# Reading the interface of a minibinder on a DUF4440 protein

The starting design was a 91-residue minibinder that rested its first and fourth helices against a bacterial DUF4440 domain-containing protein, mostly on the target's strands and neighbouring loops.

Target sequence: MDEFSAKIEALEHLWMRAWMQRDRNQMKALAARDFIFLLGSENPTILDRASWLEAATTRFRCTGYRFDEVYVRRHGNVAVFATRVGLEAKMGNHDWSGDSWVTDLWQKSKVRRKWKLVERVLSRPDGDEQMSAAIRSMQLWR

Starting binder: SNPARYLMQIAMILRALPVRSNGPITKEEVFEQFRELAERVGDPELAEELERIFDQVARRLGLTSGRWSREEFSRLGRRFLIEIYRRFRRR

Here is the predicted structure of the unmutated complex.
């Protein structure tokens, strides 16, 4: 595993632990201002940064995770991270544990020269319309 | 047509372009990918709708050159995805 891949994976572990700990400030520090979260399903949905931070610290709880084989690819100041993740998670009272695909886009800030998470896509092969509706309910814009 | 049905495929297109491109990302490349998606899913109106919305979002962000750095394009793409979802959620 090369040094850059190890750096991105370390940031990914920091992100997952911040989510598990409901650490809004740490997630805010790791995420770009225009961060988006995408739920991949038959009814895809999206959260902006503020909506994700609210969901992740209230209703969308993660209590455990495990990355399988990690893929990282860098193109200049942009990096893609991909893995299959085993999640222990709930959305309110709805159990959402299981395997998902994570694909994340990191971008290095020119000003601060820090890598920030700009996009997370979390996908599952099966549809879960209850989860899609619950994520939609956390959208703060309008 | 409902572009929000294809939000994931659109997101993958927008993610792939900066990875494959050796220079600035161009509007021509983006619109070609929208047309290819429309053909793949059998929705002939999809490409024109995506093109219209993409231009509107680009205009709102002051990114009208049709040639974008990876950073500019990343910002444009994320705003575009939110706009599609906002306009077409659950039709």
């Amino acid at each position: 595993m090369d040094e850059f891949s190890a750096k991105i994976e370390a940031l990914e572990h920091l992100w997952m632990r911040a989510w598990m700990q409901r650490d809004r400030n740490q997630m805010k520090a790791l995420a770009a201002r225009d961060f988006i979260f995408l739920l991949g399903s038959e009814n895809p949905t999206i959260l902006d940064r503020a909506s994700w931070l609210e969901a992740a610290t209230t209703r969308f709880r993660c209590t455990g995770y495990r990355f399988d084989e990690v893929y990282v690819r860098r193109h200049g100041n942009v990096a893609v991270f991909a893995t299959r993740v085993g999640l222990e998670a709930k959305m309110g009272n709805h159990d959402w544990s299981g395997d998902s695909w994570v694909t994340d886009l990191w971008q290095k800030s020119k000003v601060r020269r820090k890598w920030k998470l700009v996009e997370r896509v979390l996908s599952r092969p099966d549809g879960d319309e209850q989860m899609s509706a619950a994520i939609r309910s956390m959208q703060l814009w309008r | 047509s409902n572009p929000a049905r294809y939000l994931m495929q659109i997101a993958m297109i927008l993610r792939a372009l900066p990875v494959r491109s050796n220079g600035p990302i161009t509007k021509e490349e983006v619109f070609e990918q929208f047309r290819e998606l429309a053909e793949r899913v059998g929705d002939p109106e999809l490409a024109e709708e995506l093109e219209r919305i993409f231009d509107q979002v680009a205009r709102r962000l002051g990114l009208t050159s049709g040639r974008w750095s990876r950073e500019e394009f990343s910002r444009l793409g994320r705003r575009f995805l939110i706009e599609i979802y906002r306009r077409f959620r659950r039709r």

On binder helix 1, L7 and M8 lay against target L38 and P44, R15 paired with target E119, and V19 reached target H75. On helix 4, R78 paired with target D34, I82 covered target I36, and Y85 sat among target T45, I46 and W141.

All structures and binding changes here are computational predictions, not experimental observations. Each design was built from, and compared with, the best variant up to that point, called the reference.

## Across the target's strands

R78E, on binder helix 4, came out behind the start in the prediction. The arginine had formed a salt bridge with target D34, hydrogen-bonded to its backbone and lain against target I36 and V118. The glutamate could not be placed reliably, but a negative charge near D34 would plausibly turn attraction into repulsion. R78 stayed.

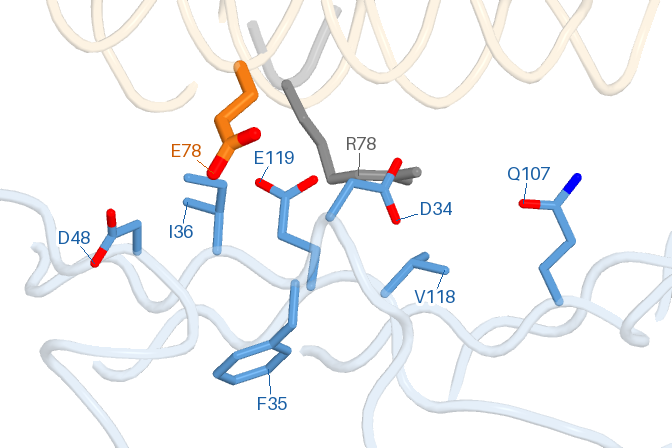
R78E near target D34, I36 and V118, with the old side chain gray, the new one orange and target residues blue. Dashes in these pictures mark polar contacts in a single prediction; the description keeps to bonds found in a majority of the models.

R15L, on helix 1, brought a large predicted gain and became the reference. Leucine gave up the salt bridge to target E119 and the hydrogen bond to the backbone of target T103, yet still touched both and added target L105. Binder M12 also reached T103. This partly nonpolar patch may accommodate a hydrocarbon chain more easily than arginine's broad guanidinium group, which is costly to strip of water.

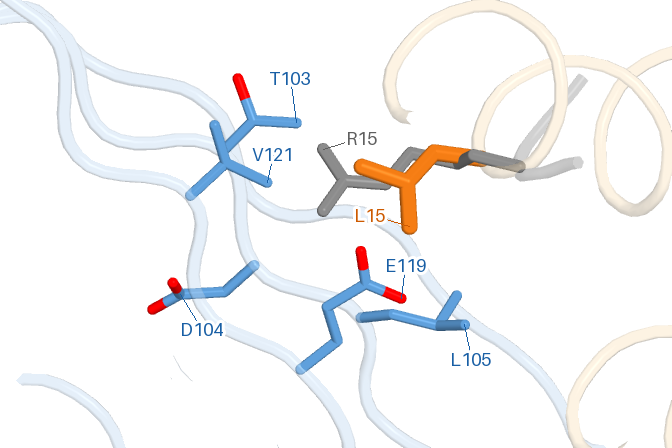
R15L beside target T103, L105 and E119.

P18L, further along helix 1, was predicted to strengthen binding greatly and was carried forward. Proline had only grazed target H75 and V78, whereas leucine settled against target L105. That contact need not be the cause: proline restricts the backbone and lacks the amide hydrogen used in helical bonding, so removing it may have been what mattered.

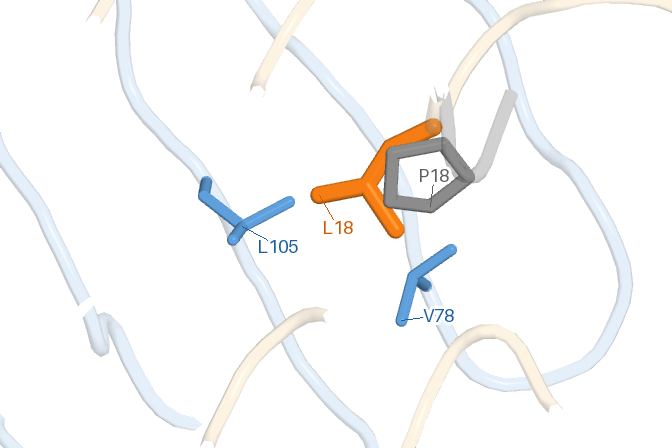
P18L with target V78 and L105.

M12H left the prediction essentially unchanged, and the reference kept methionine. Histidine preserved this helix 1 position's contact with target T103 and added a hydrogen bond to it. Such a bond replaces bonds to water, which may explain the lack of net benefit.

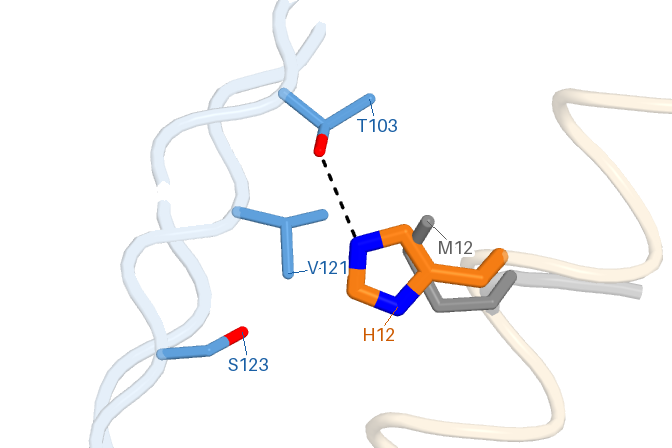
M12H near target T103, V121 and S123.

## Helix 4 and its surroundings

L7I/S74N/R78I produced a large predicted loss and was dropped. Binder I7 held the same target partners as leucine, P44 and I46. On helix 4, N74 lost serine's hydrogen bond to target Q107, while I78 stayed against target I36 and V118 but could not form the D34 salt bridge. The missing charge pair is a likely contributor, in line with R78E, though its effect was not isolated here.

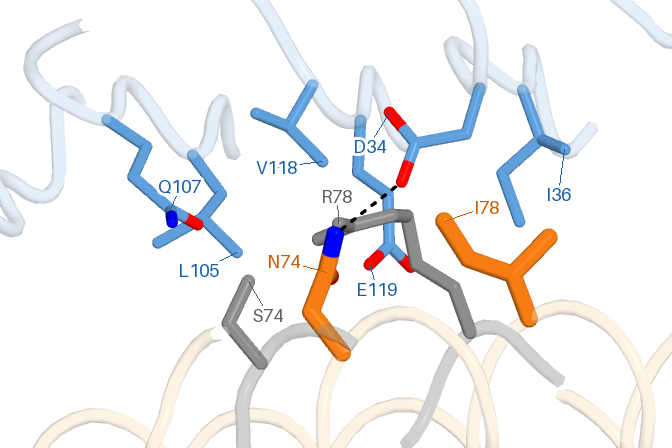
R78I and S74N facing target D34, I36, Q107 and V118.

R20Y/Y85F/R89M came out far behind in the prediction and was set aside. Binder position 20 traded a backbone hydrogen bond with target H75 for packing against target R73. Lacking tyrosine's hydroxyl, binder F85 lost the hydrogen bond to target Q139, and it also left target I46. Binder position 89 only skimmed the target before and after. The lost hydrogen bonds may have mattered, but no single replacement can be blamed.

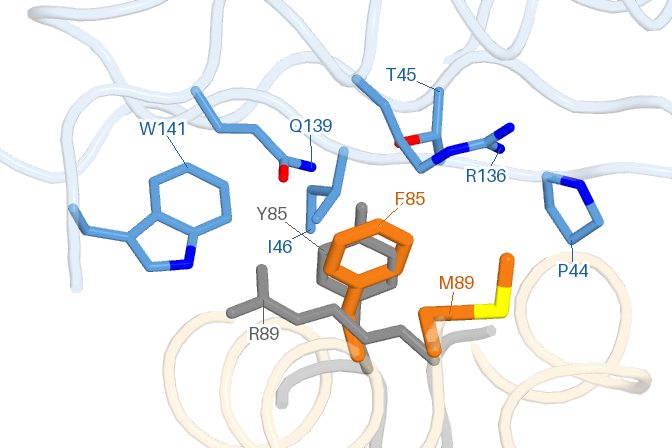
Y85F and R89M near target T45, I46, Q139 and W141.

R70I made no appreciable predicted difference and was not kept. Isoleucine leaned on target H75 and V78 as arginine had, suggesting that this helix 4 site did not need a positive charge.

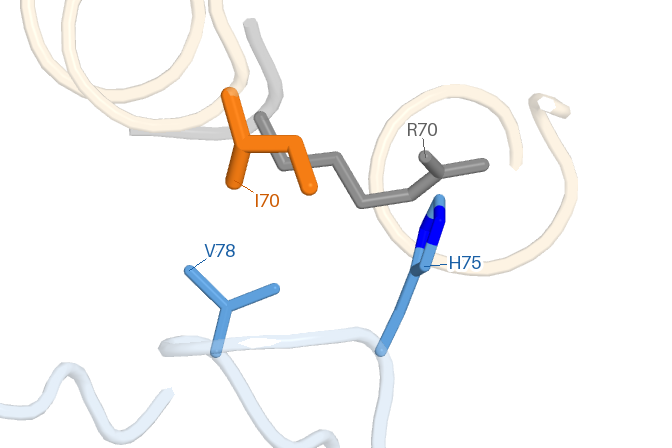
R70I against target H75 and V78.

A11F/L18H/I82W was predicted to destabilize the complex, so the reference stood. Binder F11 reached target T103, E119 and V121, where alanine had made little contact. Binder position 18 shifted from target L105 to V78, and position 82 from target I36 to I46 and W141. Meanwhile, binder M12 lost target T103 and binder L15 lost target L105. Together, the rings may have displaced useful packing as they made their own.

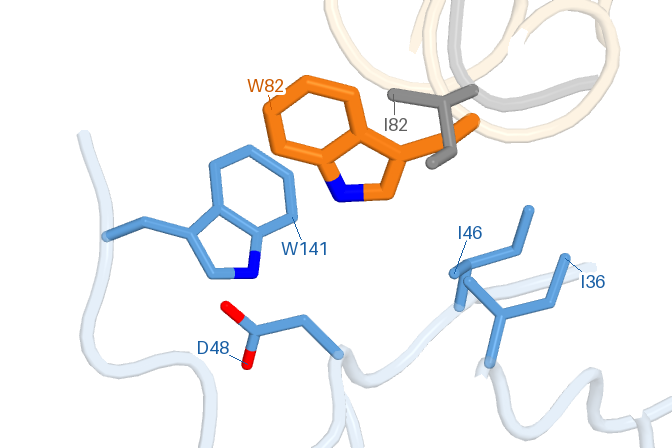
I82W among target I36, I46 and W141.

A4L/R70A/R90G came out ahead in the prediction, and all three replacements entered the reference. Binder position 4 still only brushed target P44, A70 retained the contacts with target H75 and V78, and G90 gave up a hydrogen bond to target N43. Elsewhere, binder L7 regained target L38, and the backbones of binder L18 and S21 bonded to target H75 and R73, respectively. Shedding long, charged side chains may have let the binder settle better, but the contacts do not reveal which replacement helped.

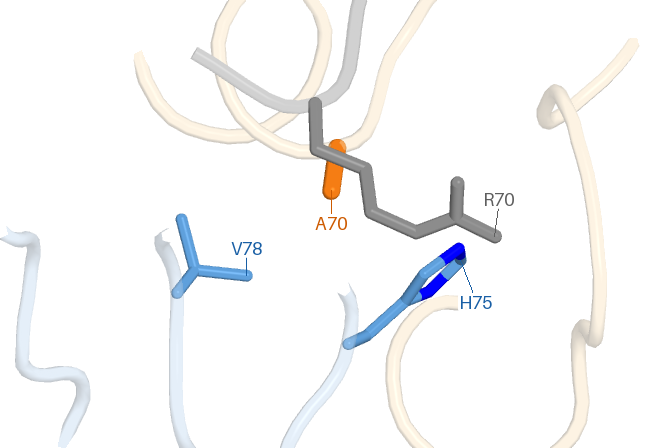
R70A next to target H75 and V78.

## The strand surface and its flanking loops

With L15M, predicted binding held steady, and leucine stayed. Methionine kept target T103 and L105 and extended to target D104 and E119. Either nonpolar side chain seemed sufficient to cover this patch.

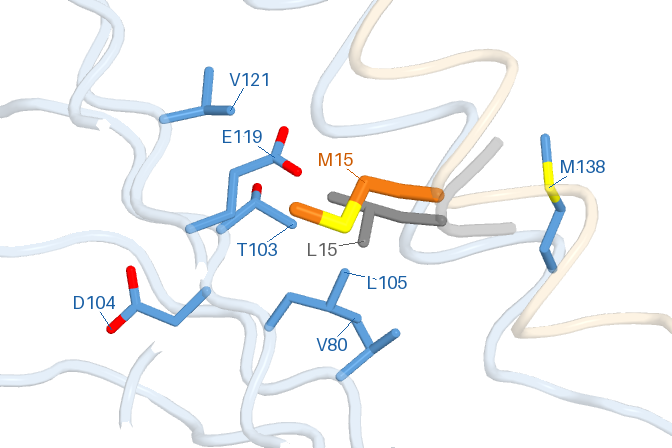
L15M over target T103, D104, L105 and E119.

A70P came out level with the reference in the prediction and was not adopted. Proline met the same target residues, H75 and V78. Its ring is often tolerated near the beginning of a helix, which may apply here on helix 4.

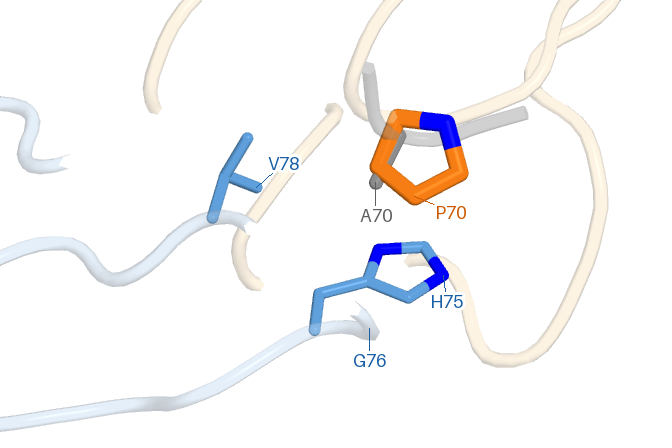
A70P beside target H75, G76 and V78.

E71L brought neither a predicted gain nor a loss, leaving glutamate in place. Leucine remained against target N77 and Q107 but could not make glutamate's hydrogen bonds to N77. Those bonds to a target loop apparently added little net stability.

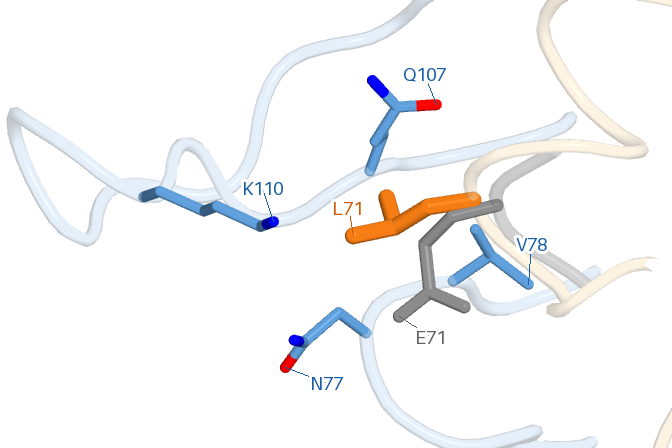
E71L near target N77, Q107 and K110.

M8H/S65G/L81Y was predicted to leave the complex about as stable as before, and was not retained. Binder M8 had spread across target L38, L39, G40, P44 and M131; histidine kept G40 and hydrogen-bonded to target S123. Binder position 65 still had no lasting target contact, and position 81 remained marginal. Binder Y85 gained a hydrogen bond to target Q139 while binder S74 lost its bond to target Q107, so opposing effects may have cancelled.

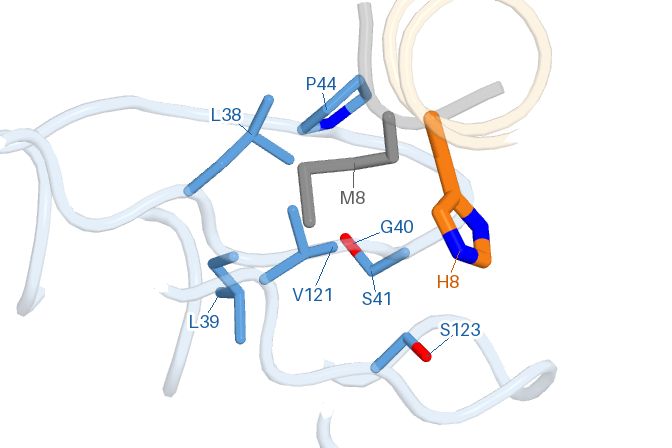
M8H among target L38, G40, P44 and S123.

## Around target L105 and H75

L18G had little effect on predicted binding, and the reference kept leucine. Glycine lost the packing against target L105 but preserved the backbone hydrogen bond to target H75, while binder L15 picked up target V80. That glycine did about as well suggests the earlier P18L gain came mainly from removing proline.

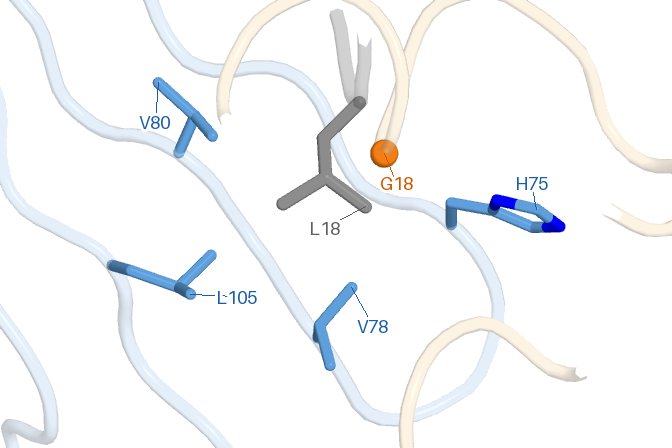
L18G with target H75, V78, V80 and L105.

L15K roughly matched the reference in the prediction and was not carried forward. Lysine lay along target T103, L105 and V121 and formed a salt bridge with target E119. Positive charge alone was therefore unlikely to have been arginine's problem. Leucine, methionine and lysine all reached L105, which the starting arginine had not, so shape and packing offer a better explanation.

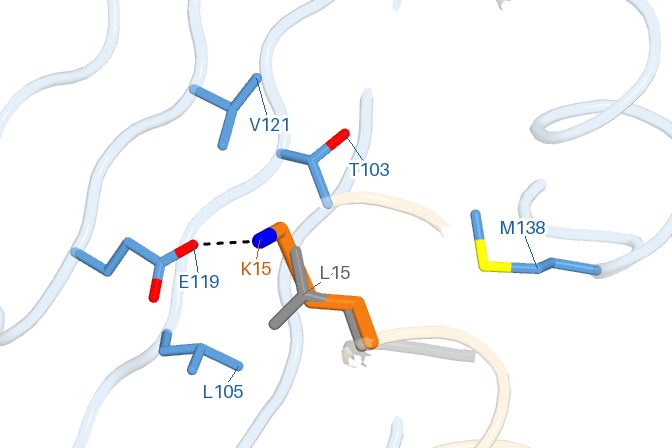
L15K alongside target T103, L105, E119 and V121.

N22Q, in the binder loop after helix 1, was predicted neither to strengthen nor to weaken binding, so asparagine remained. The longer glutamine lost the hydrogen bond to target R73 and made only glancing contact with target R73 and H75. That bond appeared dispensable.

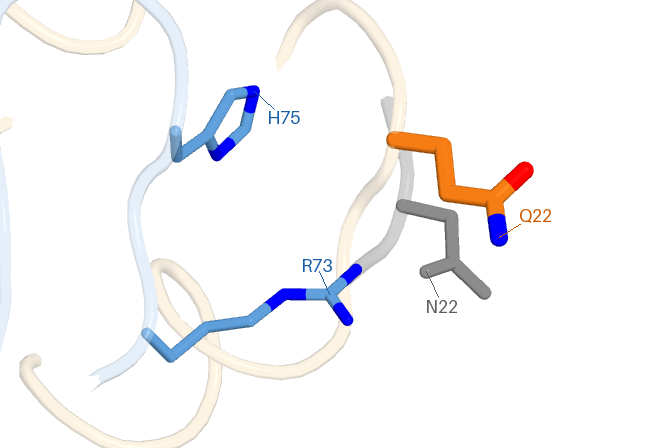
N22Q near target R73 and H75.

E71Q was neutral in the prediction and was not kept. Glutamine still touched target Q107 but lost the packing and hydrogen bonds with target N77. Like E71L, it suggested that neither those bonds nor the negative charge was essential.

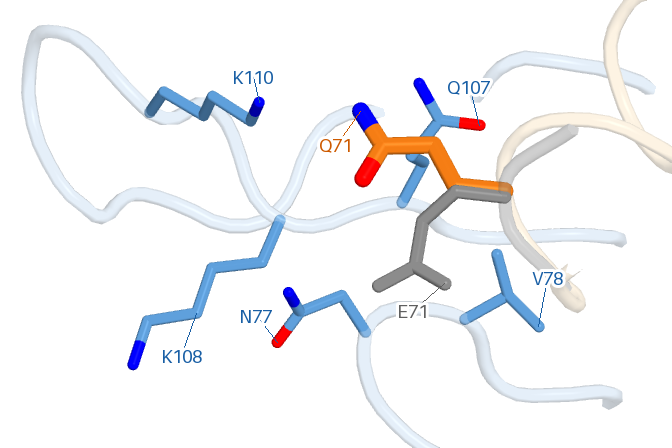
E71Q beside target N77, Q107 and K110.

## The whole interface

The best design overall carried A4L/R15L/P18L/R70A/R90G. It came out far ahead of the start in the prediction, with a confidently modelled interface.

Final binder: SNPLRYLMQIAMILLALLVRSNGPITKEEVFEQFRELAERVGDPELAEELERIFDQVARRLGLTSGRWSAEEFSRLGRRFLIEIYRRFRGR

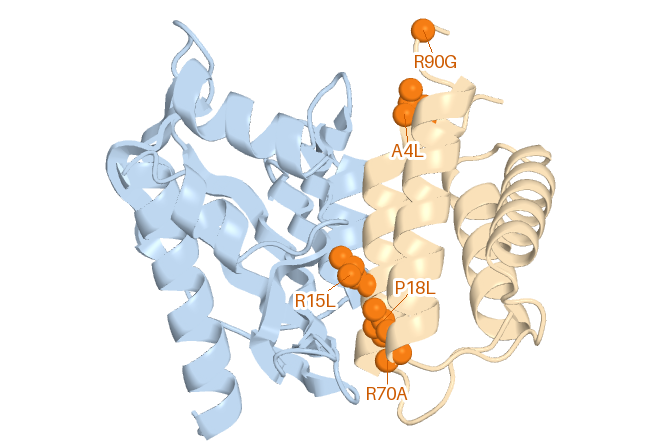
The final complex, with the target pale blue, the binder pale orange and side chains that differ from the start as orange spheres.

The predictions favored a largely nonpolar face on binder helix 1, with L7 and M8 over target L38 and P44, M12 on target T103, and V19 against target Y71, R73 and V80. The clearest preferences lay at binder position 15, where leucine, methionine or lysine could cover target T103 and L105, and position 18, where leucine or glycine served. Arginine at 15 and proline at 18 were the residues to avoid.

On helix 4, the predictions favored arginine at 78, opposite target D34, and disfavored glutamate there. Keeping binder S74, I82 and Y85 looked prudent, as did avoiding several new rings at once, though that evidence came only from combined replacements. Binder positions 70 and 71 accepted varied side chains, and an extra hydrogen bond or salt bridge did not by itself ensure a predicted gain.